An asparagine followed by two glycines marks the binding site on this target, an archaeal dinitrogenase iron-molybdenum cofactor biosynthesis domain-containing protein. The asparagine sits in a loop beside a helix, and the starting nanobody reached across both. All structures and changes in binding described here came from computation, not from measurement.

Target sequence: MIKMKIAVPTRGNRGLRDRVADTFSRAPYFTLVTVENGGITDKKVIQNKASEMNQGAGPMAARTLMDNGVDVLLSGEIGPGATSILEAFRIRIGNASKDEKVRDAVEKYLAQL

Starting nanobody: EVQLLESGGGEVQPGGSLRLSCAASGFTFSNYIMSWYRQAPGKQREWVSTILGSGFAGYAESVKGRFTISRDNAKNTLYLQMSSLRAEDTAVYYCARRDIGTGGGGVRVGDVWGQGTLVTVKP

Structure prediction before any mutation:
Amino acid sequence: MIKMKIAVPTRGNRGLRDRVADTFSRAPYFTLVTVENGGITDKKVIQNKASEMNQGAGPMAARTLMDNGVDVLLSGEIGPGATSILEAFRIRIGNASKDEKVRDAVEKYLAQL
Amino acid sequence: EVQLLESGGGEVQPGGSLRLSCAASGFTFSNYIMSWYRQAPGKQREWVSTILGSGFAGYAESVKGRFTISRDNAKNTLYLQMSSLRAEDTAVYYCARRDIGTGGGGVRVGDVWGQGTLVTVKP
């Protein structure tokens, strides 16, 4: 088995056609993209319960990614607190531009590896 | 047995063009990300370009705009069209099948390599 799961914070639930949110911790959704040897093979959209929290959104969002087996987060700006927790969970952090389509962000990441 | 075989190398003047080919066998070619790497004498092997099964391609900054990677999945063949060649492009060019490793995201190294084809750009 050679699979990698990439999370992208998204504005909606449209999957690969949706757009990257400009925040990690309070994005309303994460789009989880499954990658195998040739590229993208599946996707799943989950709601981000951290989006509504007054405090602790970063740690909660990071926990959500860990619990879903995420290997890589592609996101815009991430606060230093969340960055530390993601690194502790061994989740690699890569960049994605806000408003970029999820598919485009993922394919760009895969091509530069 | 999985095999990659490069061809198309040779000598060329600065500003010239060459097209490299890589014939793949022994695996389902369309299911794999494929890359070109190169190694100049005395230097470490460096990434040149990658193409996904979908056809999406990425390039090292040093070759962007001059090199074009492509694939023909029906012929199990990977290509690199090189244009506007410069002396610093002189290297052995390798075709590689990419391995998406477990635990920690993508790995830039290939799991199967060809023997390489020499490109020499003469002054």
């Amino acid at each position: 088995m050679i699979k990698m799961k990439i999370a992208v914070p998204t504005r909606g639930n449209r999957g690969l056609r949706d757009r990257v949110a400009d925040t990690f911790s309070r994005a309303p959704y994460f789009t989880l993209v499954t990658v195998e040897n040739g590229g993208i093979t599946d996707k799943k959209v989950i709601q981000n319960k951290a989006s509504e929290m007054n405090q602790g959104a970063g740690p909660m969002a990071a926990r959500t990614l860990m619990d879903n087996g995420v290997d890589v987060l592609l996101s815009g700006e991430i606060g230093p607190g969340a960055t530390s927790i993601l690194e502790a969970f061994r989740i690699r952090i890569g960049n994605a531009s806000k408003d970029e389509k999820v598919r485009d962000a993922v394919e760009k990441y895969l091509a530069q590896l | 047995e999985v095999q990659l075989l490069e061809s198309g190398g040779g000598e060329v003047q600065p500003g010239g063009s060459l097209r490299l080919s890589c014939a793949a066998s022994g695996f389902t070619f369309s299911n794999y990300i494929m890359s070109w790497y190169r190694q100049a004498p005395g230097k470490q092997r460096e990434w040149v370009s990658t193409i996904l099964g979908s056809g999406f391609a990425g390039y090292a900054e040093s070759v962007k705009g001059r090199f074009t990677i492509s694939r023909d999945n029906a012929k199990n063949t990977l290509y690199l069209q090189m244009s506007s060649l410069r002396a610093e492009d002189t290297a052995v060019y390798y075709c590689a099948r990419r391995d998406i490793g477990t635990g920690g995201g993508g790995v830039r190294v290939g799991d199967v390599w060809g023997q390489g084809t020499l490109v020499t750009v003469k002054p």

Numbering runs sequentially along each chain, without an antibody scheme. At the start, the binder's CDR1 loop lay against target Asn37 and Gly38, CDR2 covered the helix from Glu107 to Ala111, and CDR3 reached Met4, Arg92 and Leu113. Each mutant was compared with its parent sequence, the best design up to that point.

## Mutant 1: F56Y and R98V

Binder Phe56, in CDR2, rested on target Glu107, Lys108 and Ala111, while Arg98, in CDR3, lay against target Leu113. The pair of mutations was predicted to bind better and was carried forward. Tyr56 kept the same helix contacts, and Val98 only grazed target Asn37. A hydroxyl may suit the charged helix surface, but neither mutation was tested alone.

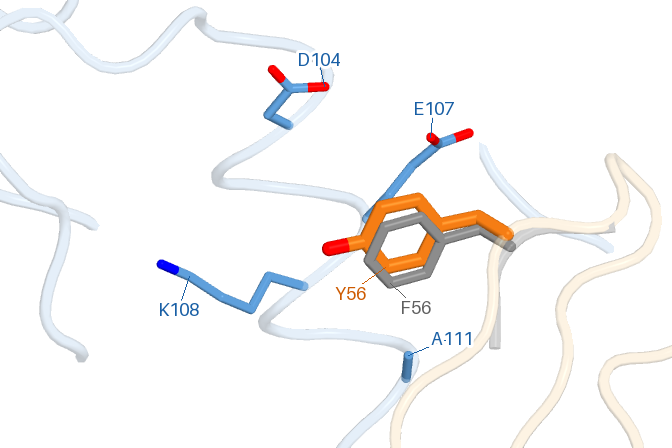
F56Y, with the old side chain gray, the new one orange, and target Asp104, Glu107, Lys108 and Ala111 blue. Each close-up shows one of several predicted models, with close polar atoms joined by dashes; the text counts only contacts that most of the models share.

## Mutant 2: I33N

Binder Ile33, in CDR1, shared a backbone hydrogen bond with target Asn37 and pressed against Gly38. According to the prediction, I33N made the binder far worse at holding the target. No reliable bound arrangement emerged. Asparagine can form the same backbone bond, so the likely loss was isoleucine's branched, nonpolar side chain.

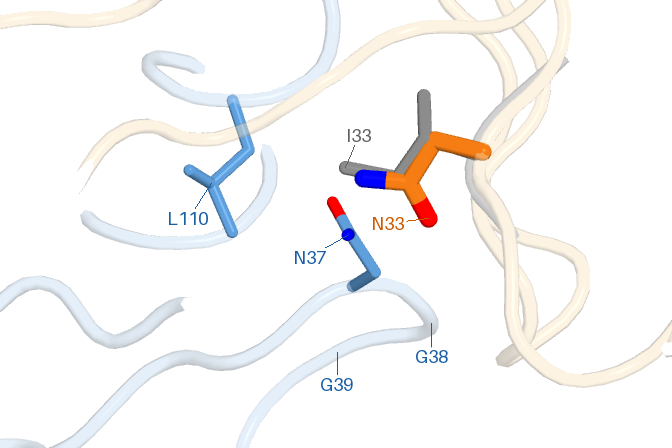
I33N beside target Asn37, Gly38, Gly39 and Leu110.

## Mutant 3: Y32L

Binder Tyr32, also in CDR1, leaned on target Asn37. The computed consequence of Y32L was weakened binding. The mutant could not be placed with confidence, but a flat ring plausibly covers asparagine's planar amide better than leucine does.

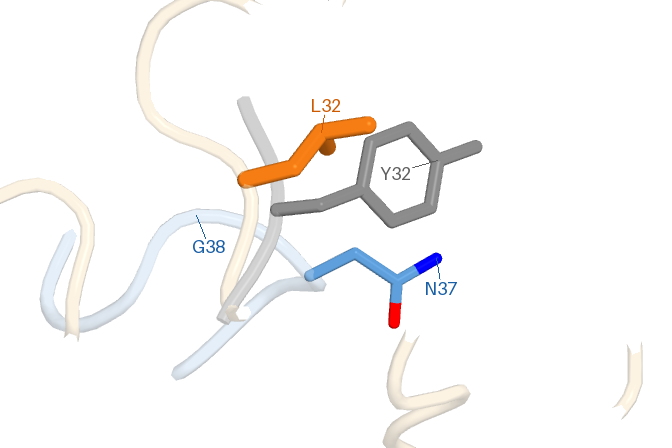
Y32L beside target Asn37 and Gly38.

## Mutant 4: Y56Q and T102V

Binder Tyr56 covered target Glu107, Lys108 and Ala111, while Thr102, in CDR3, brushed target Ile2 and Lys3. Predicted affinity following these mutations turned out much lower. The new contacts were uncertain. Losing the broad ring on the helix seems the likelier cause, although T102V may have contributed.

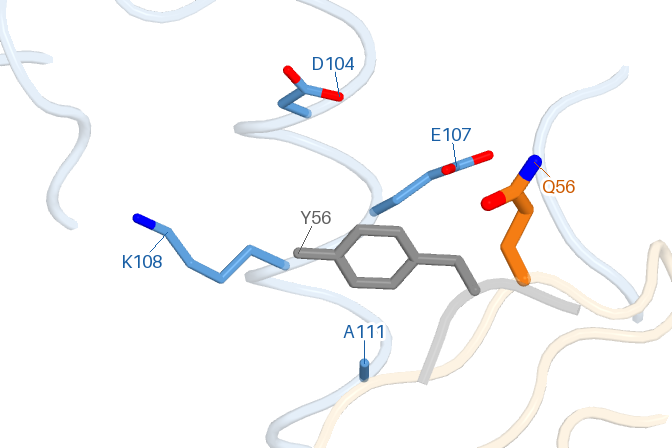
Y56Q near target Glu107, Lys108 and Ala111.

## Mutant 5: L52F and I100Y

Binder Leu52, in CDR2, sat against target Glu107 and Leu110, and Ile100, in CDR3, nestled among target Ile2, Met4, Val35 and Glu36. With both mutations on the binder, modelled binding went sharply down from the parent sequence. No convincing complex formed. One or both rings may have been too large for spaces that held aliphatic side chains.

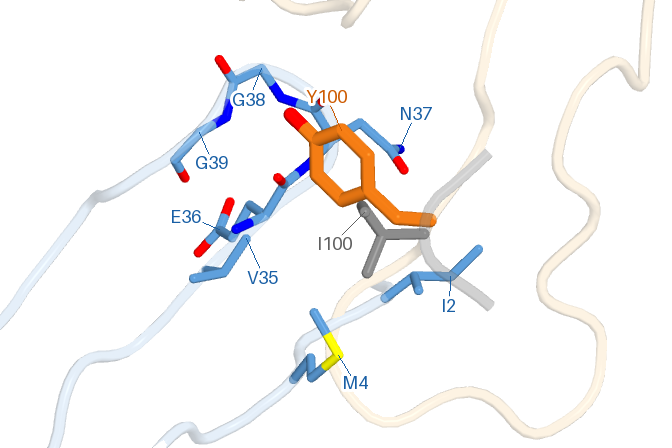
I100Y laid onto the parent's pose, near target Ile2, Met4, Val35 and Glu36.

## Mutant 6: A57M and G104T

Binder Ala57, in CDR2, skimmed target Ala111, and Gly104, in CDR3, scarcely reached target Asp71. In a word, the prediction was neutral, and the parent sequence stayed. Met57 found no lasting contact, and Thr104 grazed target Arg92. Elsewhere, binder Ile33 gained packing against target Asn37, while binder Thr50 hydrogen-bonded to the backbone of target Ala111 and binder Leu52 settled against it. These extra contacts brought no evident advantage.

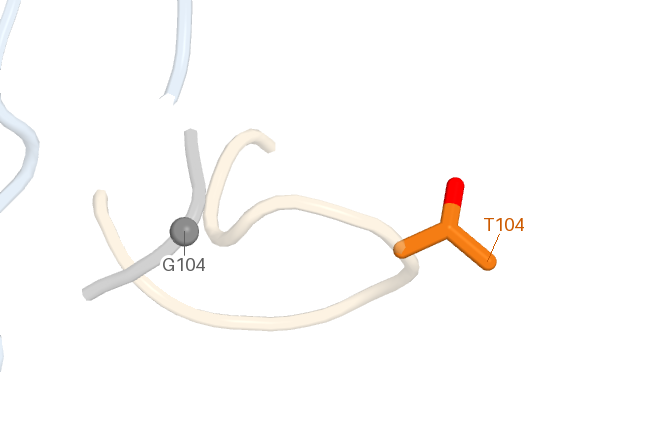
G104T with the parent laid onto the new pose, and no target residue close enough to draw.

## Mutant 7: G101W

Binder Gly101, in CDR3, lightly touched target Ile2 and Lys3. G101W was computed to be about equivalent to the parent sequence and was not kept. Even tryptophan only brushed target Ile2 and Met4, suggesting that this position had room for bulk but little to grip.

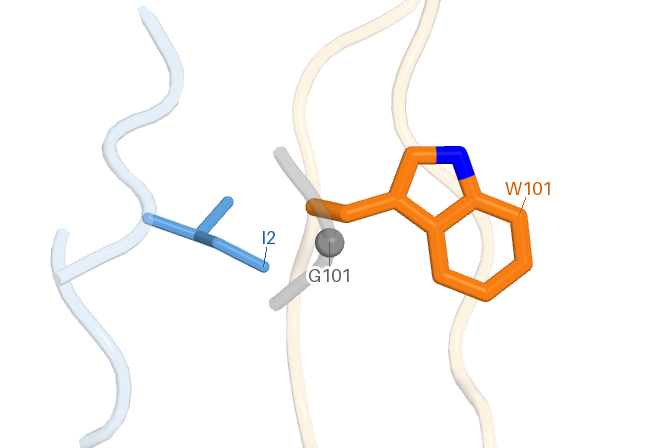
G101W near target Ile2.

## Mutant 8: I33Q

Binder Ile33 still lay on target Gly38, with its backbone bonded to that of target Asn37. The prediction was that I33Q made the binder worse at holding the target. Its placement was uncertain. Glutamine cost less than asparagine had, but both results pointed to a preference for a nonpolar side chain here.

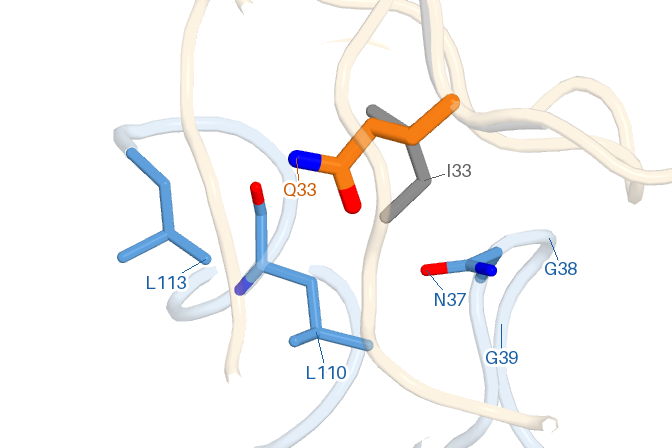
I33Q laid onto the parent's pose, near target Asn37, Gly38, Leu110 and Leu113.

## Mutant 9: Y56R and G104S

Binder Tyr56 spanned target Glu107, Lys108 and Ala111, while Gly104 made glancing contact with target Asp71. The predicted consequence of the pair was weakened binding, with no dependable structure to inspect. Arginine might pair with a glutamate, but it lacks an aromatic ring and would also face a lysine. That could explain the loss, though G104S cannot be excluded.

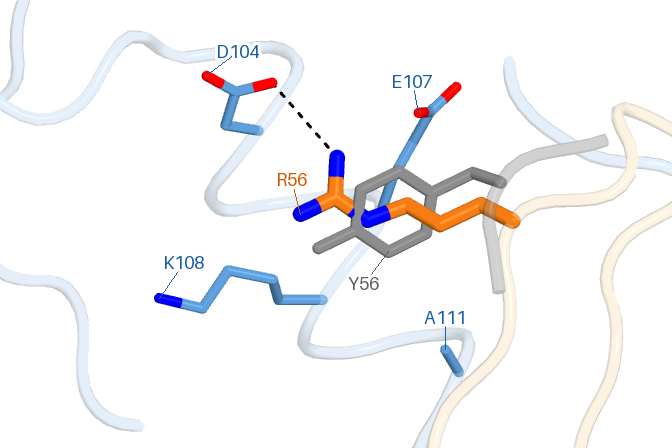
Y56R near target Asp104, Glu107, Lys108 and Ala111.

## Mutant 10: Y32A and G101D

Binder Tyr32 covered target Asn37, and Gly101 skirted target Ile2 and Lys3. Computed affinity after these mutations turned out far lower. The contacts could not be assigned reliably. Alanine removes even more of the side chain than leucine did, which probably mattered, but the added charge at binder position 101 may also have hurt.

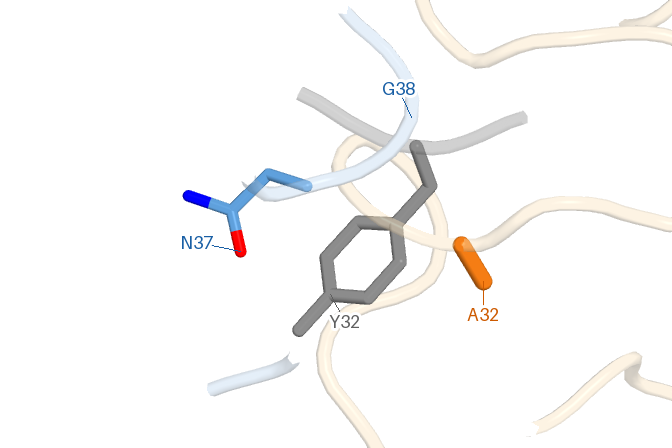
Y32A beside target Asn37 and Gly38.

## Mutant 11: F29L and A57T

Binder Phe29, in CDR1, had no persistent target contact, and Ala57 only skimmed target Ala111. With these mutations, predicted binding went up, and the mutant became the parent sequence. Neither new residue held the target steadily. However, binder Trp47, in the framework, and Thr50, in CDR2, gained hydrogen bonds to the backbone of target Ala111, and Trp47 also packed against it. The benefit was presumably indirect, perhaps through a shift in the loops, and cannot be assigned to either mutation.

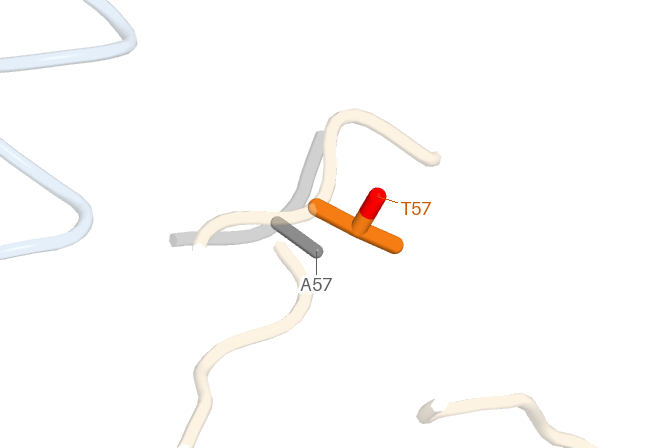
A57T, with no target residue close enough to draw.

## Mutant 12: Y32T and T102F

Binder Tyr32 rested on target Asn37, while Thr102 just reached target Ile2. Summed up briefly, predicted binding was far worse. No trustworthy pose emerged. A clash from Phe102 was possible, but the result matched the earlier losses that accompanied removal of the Tyr32 ring.

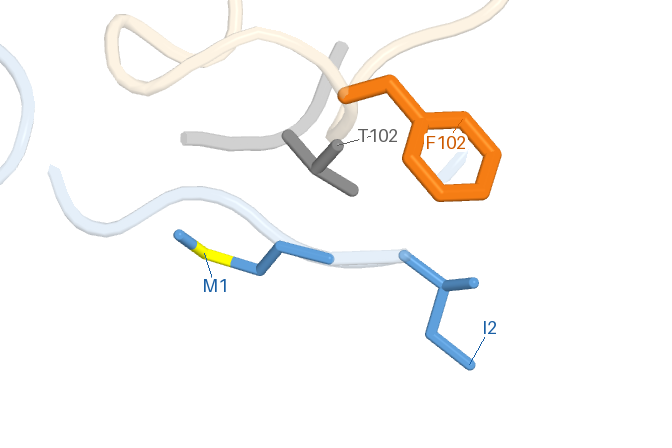
T102F near target Met1 and Ile2.

## Mutant 13: G105R

Binder Gly105, in CDR3, had no stable contact with the target. Against the parent sequence, G105R was predicted to bind better, and it was carried forward. Arg105 lay along target Arg90 and hydrogen-bonded to its backbone, despite the nearness of their positive charges. Binder Gly103 and Gly104 gained backbone-to-backbone hydrogen bonds with target Lys3. Binder Ile100 traded target Val35 for Lys3, and binder Trp47 lost its hold on target Ala111. Better anchoring of CDR3 apparently outweighed both the repulsion and the lost contacts.

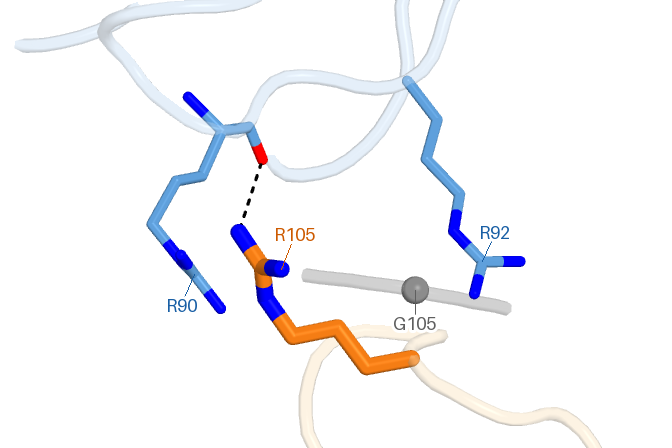
G105R beside target Arg90 and Arg92.

## Mutant 14: Y32D and G53Y

Binder Tyr32 lay on target Asn37, and Gly53, in CDR2, shared a backbone hydrogen bond with target Gly38. According to the prediction, the pair made the binder much worse at holding the target. Its position was left unresolved. Aspartate removed the ring at position 32, while tyrosine at 53 may have blocked the close approach of the backbones. Either could account for the loss.

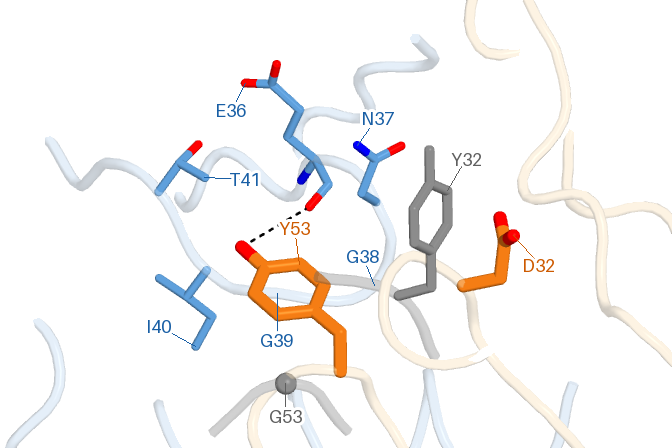
G53Y and Y32D around target Glu36, Asn37, Gly38 and Gly39.

## Mutant 15: G104W

The backbone of binder Gly104 now hydrogen-bonded to target Lys3 and Arg92. The modelled consequence of G104W was weakened binding. Trp104 made no lasting contact, binder Ile100 and Gly103 lost their interactions with target Lys3, and the charge of binder Arg105 no longer sat close to target Arg90. Glycine's small size or flexibility probably let the loop settle here. Threonine had been tolerated alongside A57M, but in a parent without these bonds.

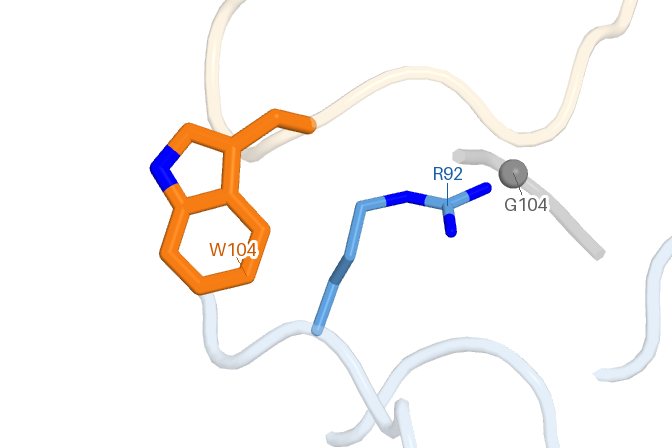
G104W near target Arg92, with the parent laid onto the new pose.

## Mutant 16: T50Y and L52V

Binder Thr50 touched target Ala111 and hydrogen-bonded to its backbone, while Leu52 pressed on target Glu107 and Leu110. Predicted affinity following the pair turned out much lower, and no well-defined complex remained. Tyrosine may have crowded the helix, valine may have fallen short of it, or both.

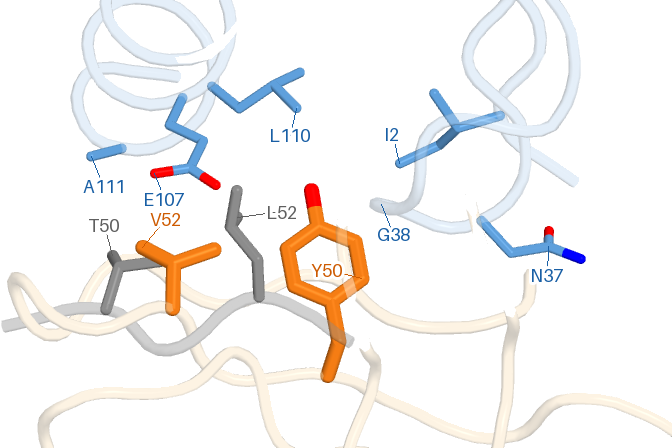
L52V and T50Y near target Glu107, Leu110 and Ala111.

## What the target wants

The best design was mutant 13, carrying F29L, F56Y, A57T, R98V and G105R. It was predicted to bind far better than the start, with moderate confidence in its modelled interface.

Final sequence: EVQLLESGGGEVQPGGSLRLSCAASGFTLSNYIMSWYRQAPGKQREWVSTILGSGYTGYAESVKGRFTISRDNAKNTLYLQMSSLRAEDTAVYYCARVDIGTGGRGVRVGDVWGQGTLVTVKP

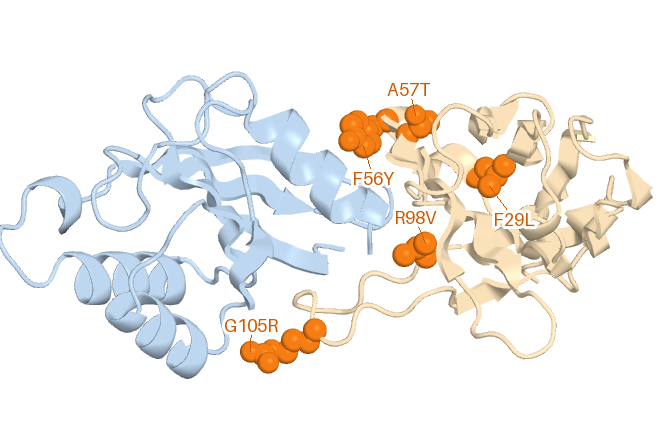
The whole final complex, with the target pale blue, the binder pale orange, and side chains that differ from the start as orange spheres.

At the target's Asn37 and Gly38, the predictions favored backbone hydrogen bonds from binder Asn31, Ile33 and Gly53, supported by a ring at position 32 and a nonpolar side chain at 33. Along the target helix, they favored the binder's compact Thr50, aliphatic Leu52 and aromatic Tyr56, although that evidence came from paired mutations. Binder Ser54 hydrogen-bonded to target Glu107 but was never varied. In CDR3, they favored Ile100 against target Lys3 and Met4, glycines at 103 and 104 along the Lys3 backbone, and Arg105 reaching target Arg90.

The predictions argued most directly against leucine at binder position 32, polar amides at 33 and tryptophan at 104. With less certainty about individual causes, they also argued against removing the ring at 56 or adding rings at 50, 52, 53 and 100.